User: The target is the General stress protein 17M-like domain-containing protein from Eubacteriales.

Target sequence: MAKKIKEIDTVEDLEKLIKKSHKKPVFIFKHDVAKQESEDVFQQYKDFIEENEEDIMSTVVYVREDMEVSDAVEELLEVNHDTPQIILVIEAEVAWDESGNGITTDQLLEVVSEFVGF

Starting minibinder: MLELVREAIRLTYEIVMASRGDLREAAEEILRVLREIETMLKRGSPKEDINEKIREVMKLFFRAIRKHGGQAKADLMEAFRAYKKFVQRFN

Predicted starting complex, target first:
Amino acid sequence: MAKKIKEIDTVEDLEKLIKKSHKKPVFIFKHDVAKQESEDVFQQYKDFIEENEEDIMSTVVYVREDMEVSDAVEELLEVNHDTPQIILVIEAEVAWDESGNGITTDQLLEVVSEFVGF
Amino acid sequence: MLELVREAIRLTYEIVMASRGDLREAAEEILRVLREIETMLKRGSPKEDINEKIREVMKLFFRAIRKHGGQAKADLMEAFRAYKKFVQRFN
């Protein structure tokens, strides 16, 4: 199982990702590399990916480099923009989202146990 | 299986009766579709038709859970877990 994070850098790939959420859950991390807060949470996300045992597609959008993709996330999933922000998509619907510097590896593991892995 | 969906109905009904405003409206909408599922099960409706309603309830739960916090969220999560048990057994 690959423990890599897939970068989403086109709107077309985002649309395909949303469709894939019908087959397995998808995490989207909205990352601003210029913000220390976003880097700190991104490390929590990477740690979560290493510890997680559920079959989930882990992705990232670099909001400054790919502003068009970031805008599409807001539009297609009807979420407000923020960074850092993590969004869980199941069956093309947002099951959970959270923003800010308080996001932790343990919180993400708990979210998975609640929404994924029946 | 009917027993499992009825437990989700019971827990959702308790939220309706204990709540007001947006929470009550969300719980009422969830309850309405859960009762449709119960009716379809009793009538032997096609599995795919029931699964369409299952997906509808799932989305309603996601929206409600995201919108509320504290005890309201805890109550919704309990109902959602009962609902998940039904879905897992049905599929």
């Amino acid at each position: 199982m690959a423990k890599k994070i897939k970068e989403i850098d086109t709107v077309e790939d985002l649309e395909k990702l949303i469709k894939k959420s019908h087959k397995k859950p998808v995490f989207i991390f909205k990352h601003d590399v210029a913000k220390q807060e976003s880097e700190d949470v991104f490390q929590q996300y990477k740690d979560f990916i290493e510890e997680n045992e559920e079959d989930i597609m882990s992705t990232v959008v670099y909001v400054r480099e790919d502003m068009e993709v970031s805008d599409a996330v807001e539009e297609l999933l009807e979420v407000n923009h923020d960074t850092p922000q993590i969004i869980l998509v199941i069956e093309a619907e947002v099951a959970w989202d959270e923003s800010g510097n308080g996001i932790t590896t343990d919180q993400l593991l708990e979210v998975v146990s609640e929404f994924v892995g029946f | 299986m009917l027993e499992l969906v009825r437990e989700a109905i019971r827990l959702t009904y308790e939220i309706v009766m204990a709540s007001r405003g947006d929470l009550r409206e969300a719980a009422e909408e969830i309850l309405r579709v859960l009762r449709e599922i119960e009716t379809m099960l009793k009538r032997g409706s096609p599995k795919e038709d029931i699964n369409e309603k299952i997906r509808e309830v799932m989305k309603l739960f996601f929206r409600a859970i995201r919108k509320h916090g504290g005890q309201a969220k805890a109550d919704l999560m309990e109902a959602f877990r009962a609902y998940k048990k039904f879905v897992q057994r049905f599929n």

How does this design sit?

Expert: Its helices 3 and 4 lie against the target's strands and C-terminal end. Binder Phe62 nestles among target Ile90, Glu93, Ala95 and Phe115, while binder Arg63, Arg66 and Arg81 form salt bridges with target Glu93, Asp97 and Glu114, respectively. All structures and binding effects described here are computed predictions, not laboratory measurements.

User: What does p.Asn51Gln do in the first trial?

Expert: Predicted binding is about the same. This helix 3 position makes no lasting target contact with either amide, so the extra methylene probably has little to act on. The starting design remains the current lead.

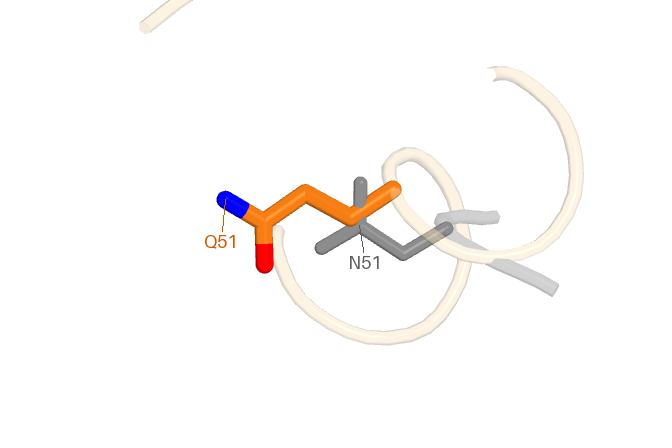
Close-up of p.Asn51Gln, old side chain gray and new orange, with no target residue (otherwise blue) near enough to draw. The close-ups each come from a single predicted structure, whose polar contacts are dashed; only those that persist from model to model count as bonds in the text.

User: What about p.Arg66Pro + p.Gln88Arg?

Expert: Predicted binding is far weaker, and the pair is dropped. Binder Arg66 lies along target Val94, Ala95 and Trp96 besides pairing with Asp97, and binder Gln88 hydrogen-bonds to the backbone of target Phe118. The variant cannot be placed reliably. Proline removes a charge and may distort helix 3, but the two substitutions' effects cannot be separated.

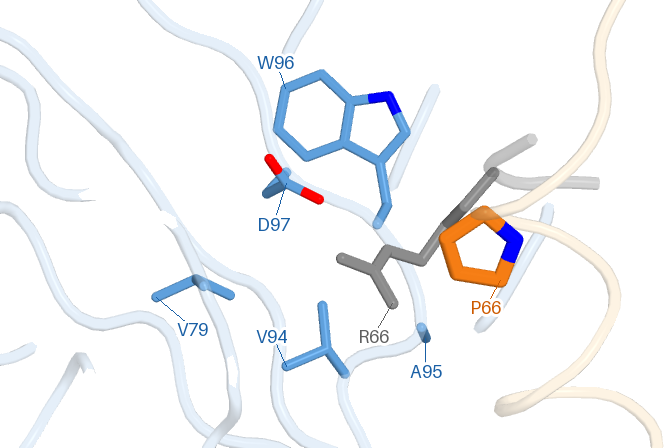
The p.Arg66Pro site with target Val79, Val94, Ala95, Trp96 and Asp97.

User: And p.Phe62Ile + p.Arg66Gly + p.Phe80Arg?

Expert: This trial also gives much weaker predicted binding, with no dependable pose. It removes the binder rings that meet target Phe115 and the arginine that pairs with target Asp97, and puts a charge at a nonpolar contact. Any of these could contribute.

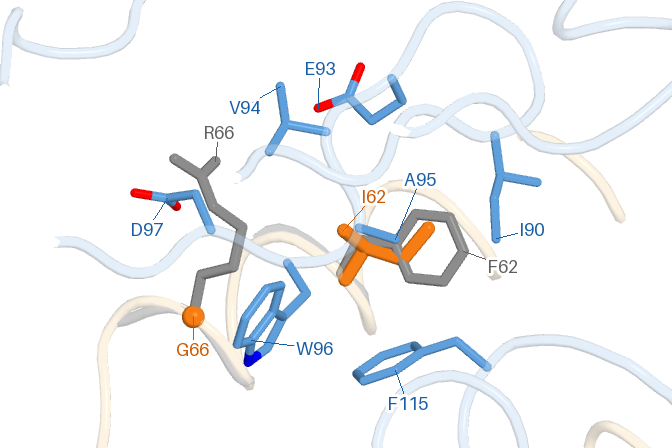
Substitutions p.Phe62Ile + p.Arg66Gly laid onto the earlier pose, with target residues including Ile90, Asp97 and Phe115.

User: How does p.Phe80Val fare alone?

Expert: It leaves predicted binding essentially unchanged and is not kept. On helix 4, the smaller valine meets target Phe118 instead of Phe115, and the pose shifts. Binder Phe62 makes the same switch, and binder Arg63 and Arg66 lose their salt bridges. Meanwhile, binder Lys59 pairs with target Glu78, and Arg66 hydrogen-bonds to the backbone of target Val94. The gains and losses appear to cancel.

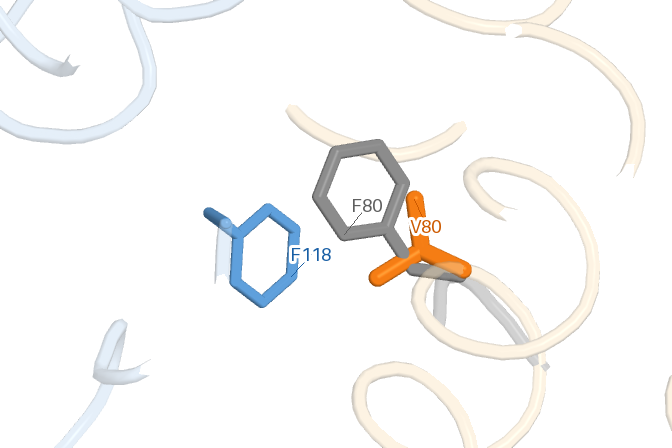
Substitution p.Phe80Val beside target Phe118, with the old binder laid onto the new pose.

User: What happens with p.Met77Ile?

Expert: Predicted binding is weaker, so methionine stays. Binder Met77, on helix 4, rests against target Glu114, whereas the variant's placement is uncertain. A shorter, beta-branched side chain may follow that surface less well than flexible methionine.

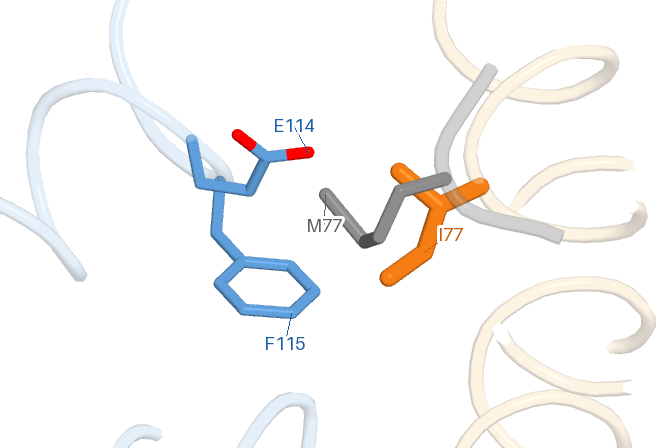
The p.Met77Ile site with target Glu114 and Phe115.

User: And p.Arg66Asp?

Expert: Far weaker predicted binding follows, and no reliable pose emerges. Aspartate puts a short, negative side chain where the binder's arginine reaches along the target strand to Asp97, plausibly turning attraction into repulsion. This single substitution shows that position 66 matters in its own right.

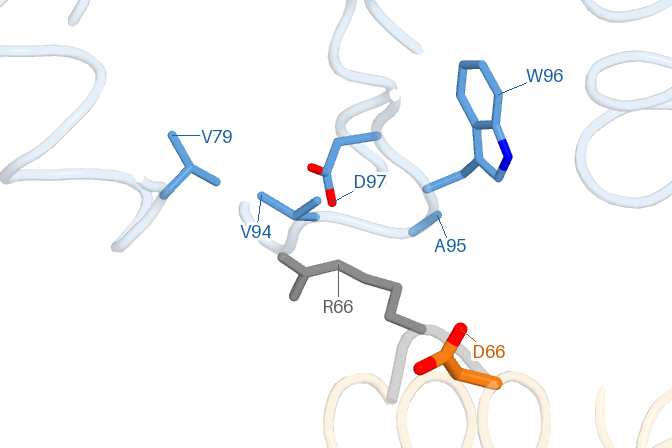
Substitution p.Arg66Asp near target Val79 and Val94 through Asp97.

User: What does p.Met58Lys do?

Expert: Predicted binding is stronger, making this the current lead. On helix 3, methionine simply touches target Glu91. Lysine forms a salt bridge with it, contacts target Phe118 and hydrogen-bonds to that residue's backbone. Elsewhere, binder Ile65 now meets target Phe115, and binder Lys84 pairs with target Glu114. Lysine probably suits this acidic spot because it keeps a long hydrocarbon stem and adds a positive tip.

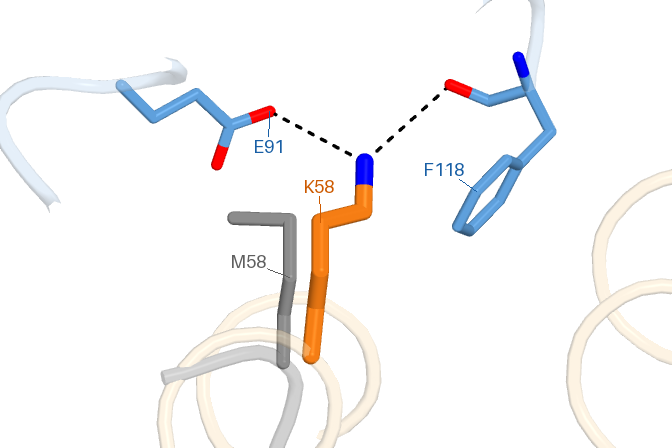
The p.Met58Lys site with target Glu91 and Phe118.

User: On that background, what about p.Arg63Lys + p.Phe80Leu + p.Val87Ile?

Expert: Together they make predicted binding much weaker, and none is kept. In the current lead, binder Arg63 pairs with target Glu93, binder Phe80 meets target Phe115 and Phe118, and binder Val87 also touches Phe118. Charge and hydrophobicity are preserved, so shape may be the problem, but without a trustworthy pose the cause stays open.

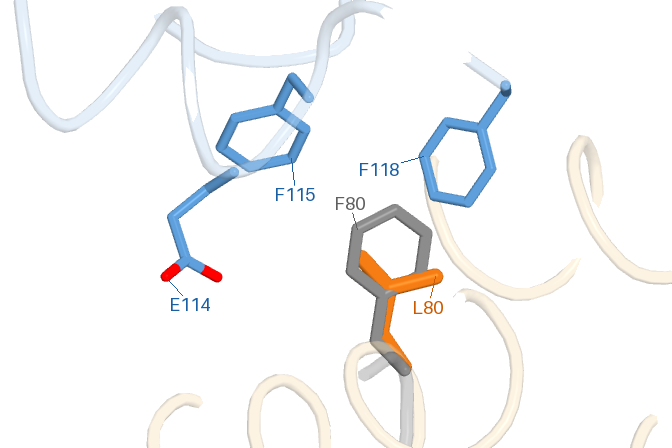
Substitution p.Phe80Leu with target Glu114, Phe115 and Phe118.

User: How about p.Arg81Tyr?

Expert: Predicted binding comes out weaker, so arginine stays. Its salt bridge from helix 4 to target Glu114 gives way to a glancing tyrosine contact. Binder Ile65 also loses target Phe115, and binder Lys84 loses its salt bridge to Glu114. A neutral ring seems a poor replacement for the charge pair.

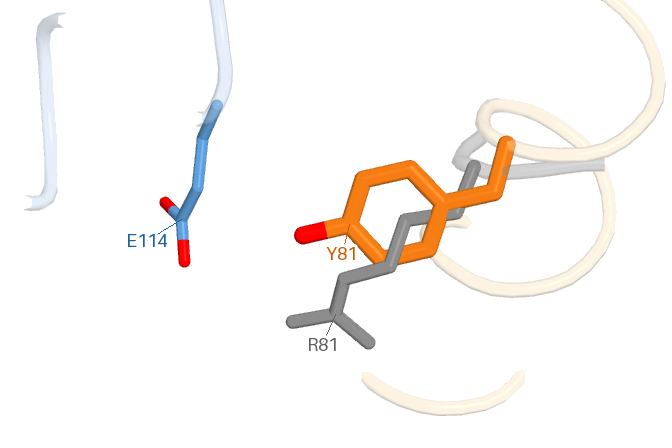
The p.Arg81Tyr site beside target Glu114.

User: What does p.Asn51Gln do with Lys58 present?

Expert: Again, predicted binding holds about level. Neither side chain engages the target consistently, and the current lead keeps asparagine.

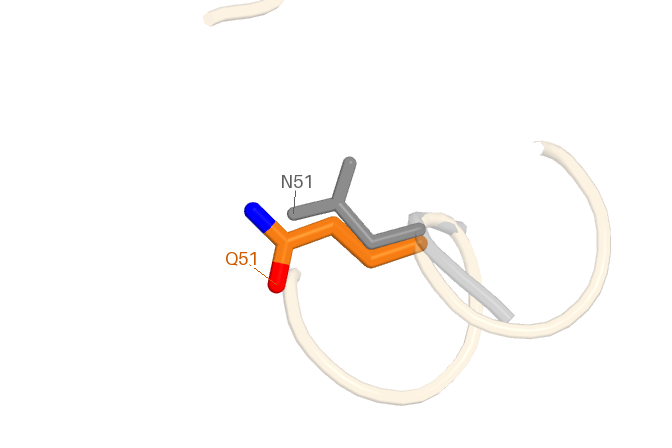
Substitution p.Asn51Gln, with no target residue close enough to show.

User: And p.Thr39Ile + p.Phe80Met?

Expert: The pair yields stronger predicted binding, and both enter the current lead. Binder position 39, on helix 2, has no steady contact with the target before or after. Binder Met80 keeps the contacts with target Phe115 and Phe118. Binder Lys84 trades its hydrogen bond and salt bridge with target Glu114 for a bond to the backbone of target Val116. Binder Gln88 gains one to the backbone of target Gly117, while binder Arg66 leaves target Trp96. Flexible methionine may let helix 4 settle against the target's tail, but neither substitution is tested alone.

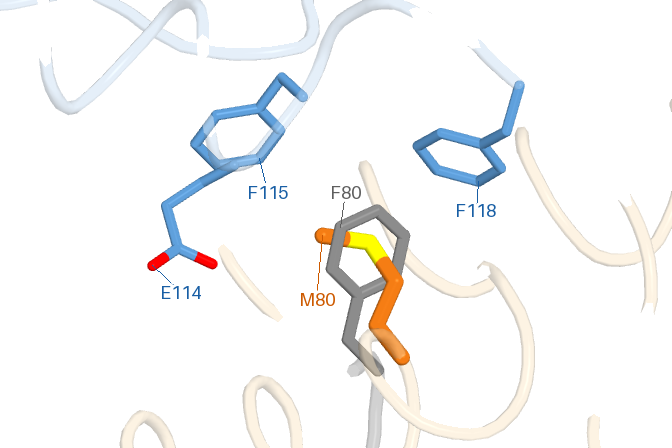
The p.Phe80Met site with target Glu114, Phe115 and Phe118.

User: What comes of p.Arg63Asn + p.Met80Ile + p.Arg81Asn?

Expert: Predicted binding is far weaker, and the current lead stands. The variant has no convincing placement. Short, neutral asparagines cannot reproduce the salt bridges to target Glu93 and Glu114, and isoleucine may fit target Phe115 and Phe118 differently. Lost charge pairing is a plausible explanation, though not an isolated one.

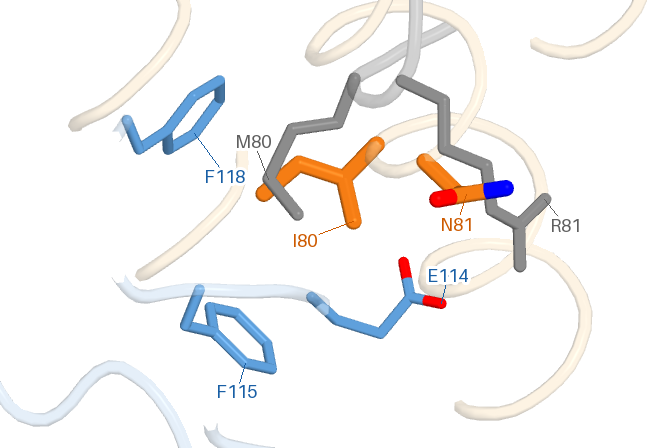
Substitutions p.Met80Ile + p.Arg81Asn near target Glu114, Phe115 and Phe118.

User: And p.Phe62Asn + p.Met80Phe?

Expert: Here too predicted binding is much weaker, with the pose unresolved. Earlier leads accommodate Phe80, so suspicion falls on binder position 62, where a small polar amide replaces the ring lying against target Ile90, Ala95 and Phe115. That remains an inference, and both substitutions are discarded.

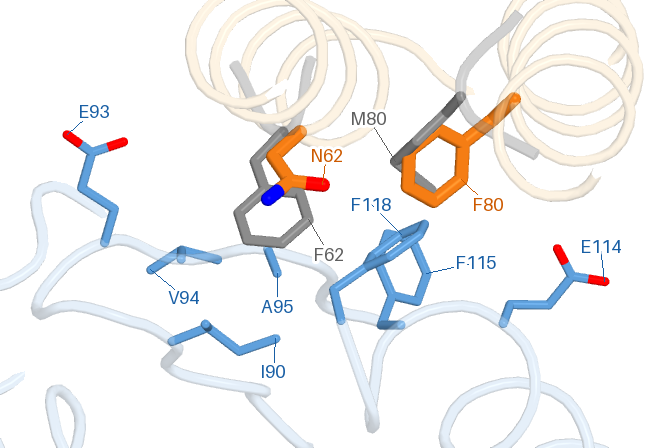
Substitutions p.Phe62Asn + p.Met80Phe with target residues including Ile90, Ala95, Phe115 and Phe118.

User: What about p.Asn51Gln + p.Tyr83Phe + p.Arg89Lys?

Expert: Predicted binding becomes stronger, and all three join the current lead. Binder positions 51 and 89 make no persistent target contact in either form. On helix 4, residue 83 loses its hydroxyl and now only grazes target Phe118, which the tyrosine rests against. These contacts do not explain the gain, and no single substitution can be credited.

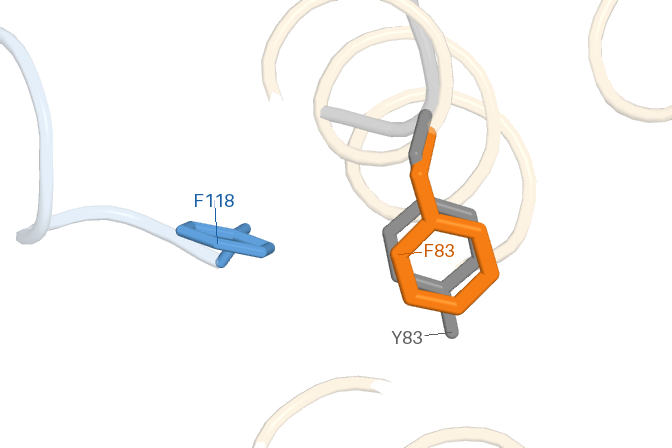
The p.Tyr83Phe site beside target Phe118.

User: How does p.Arg66Gln fare?

Expert: It makes predicted binding far weaker and is dropped. Glutamine still touches target Val94, but loses target Ala95 and offers target Asp97 a hydrogen bond in place of a salt bridge. Together with the aspartate trial, this suggests that polarity is not enough without arginine's charge and reach.

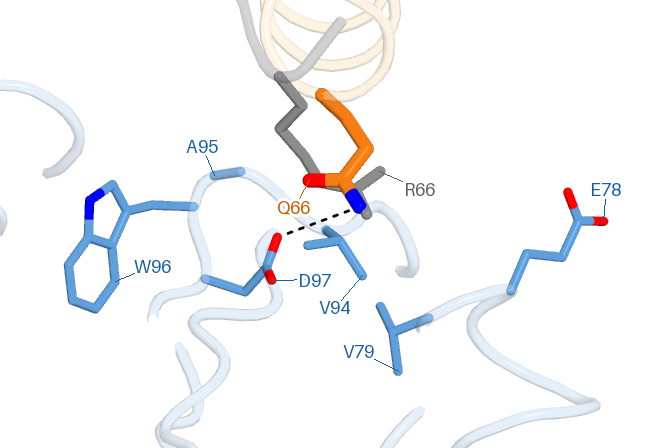
Substitution p.Arg66Gln with target residues including Val94, Ala95 and Asp97.

User: And p.Met77His?

Expert: Predicted binding is weaker, so the current lead is unchanged. Histidine retains methionine's contacts with target Glu114 and Phe115 and adds a hydrogen bond to Glu114, so the contacts alone do not account for the loss. Since isoleucine also falls short, the site may prefer a flexible, unbranched, nonpolar side chain.

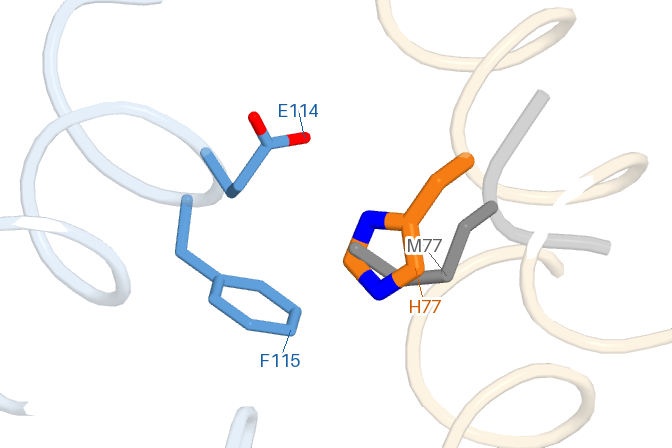
The p.Met77His site with target Glu114 and Phe115.

User: Which design is best overall?

Expert: The one carrying p.Thr39Ile + p.Asn51Gln + p.Met58Lys + p.Phe80Met + p.Tyr83Phe + p.Arg89Lys. Its predicted binding is far stronger than the starting design's, and its interface is modelled with confidence.

Final sequence: MLELVREAIRLTYEIVMASRGDLREAAEEILRVLREIEIMLKRGSPKEDIQEKIREVKKLFFRAIRKHGGQAKADLMEAMRAFKKFVQKFN

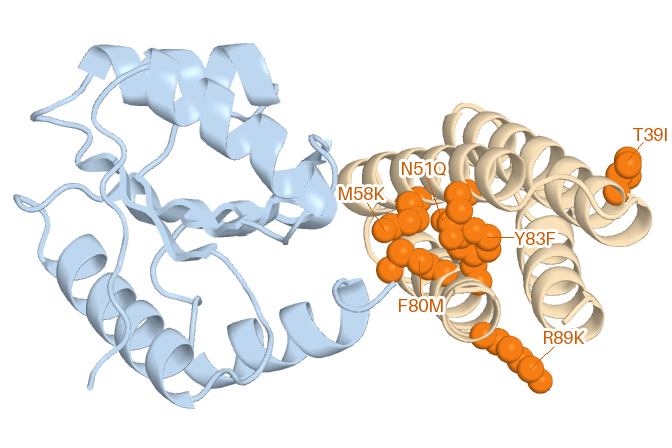
The whole final complex, target pale blue and binder pale orange, with side chains that differ from the start as orange spheres.

User: What does this target want from a binder?

Expert: The predictions favor a nonpolar center bordered by long, positive side chains. In the center, binder Phe62 covers target Ile90, Ala95 and Phe115, while binder Ile65, Met77, Met80 and Val87 gather around target Phe115 and Phe118. Position 80 allows some variety among nonpolar residues, whereas position 77 prefers methionine to either alternative tried.

At the border, binder Lys58, Arg63, Arg66 and Arg81 pair with target Glu91, Glu93, Asp97 and Glu114, respectively, and single substitutions support the choices at 58, 66 and 81. Binder Lys84 and Gln88 hydrogen-bond to the target's C-terminal backbone.

The predictions argue against neutralizing or reversing the charge at binder position 66 and against exchanging Arg81 for a neutral ring. Replacing binder Phe62 or Arg63 also looks risky, though that evidence comes only from combined substitutions.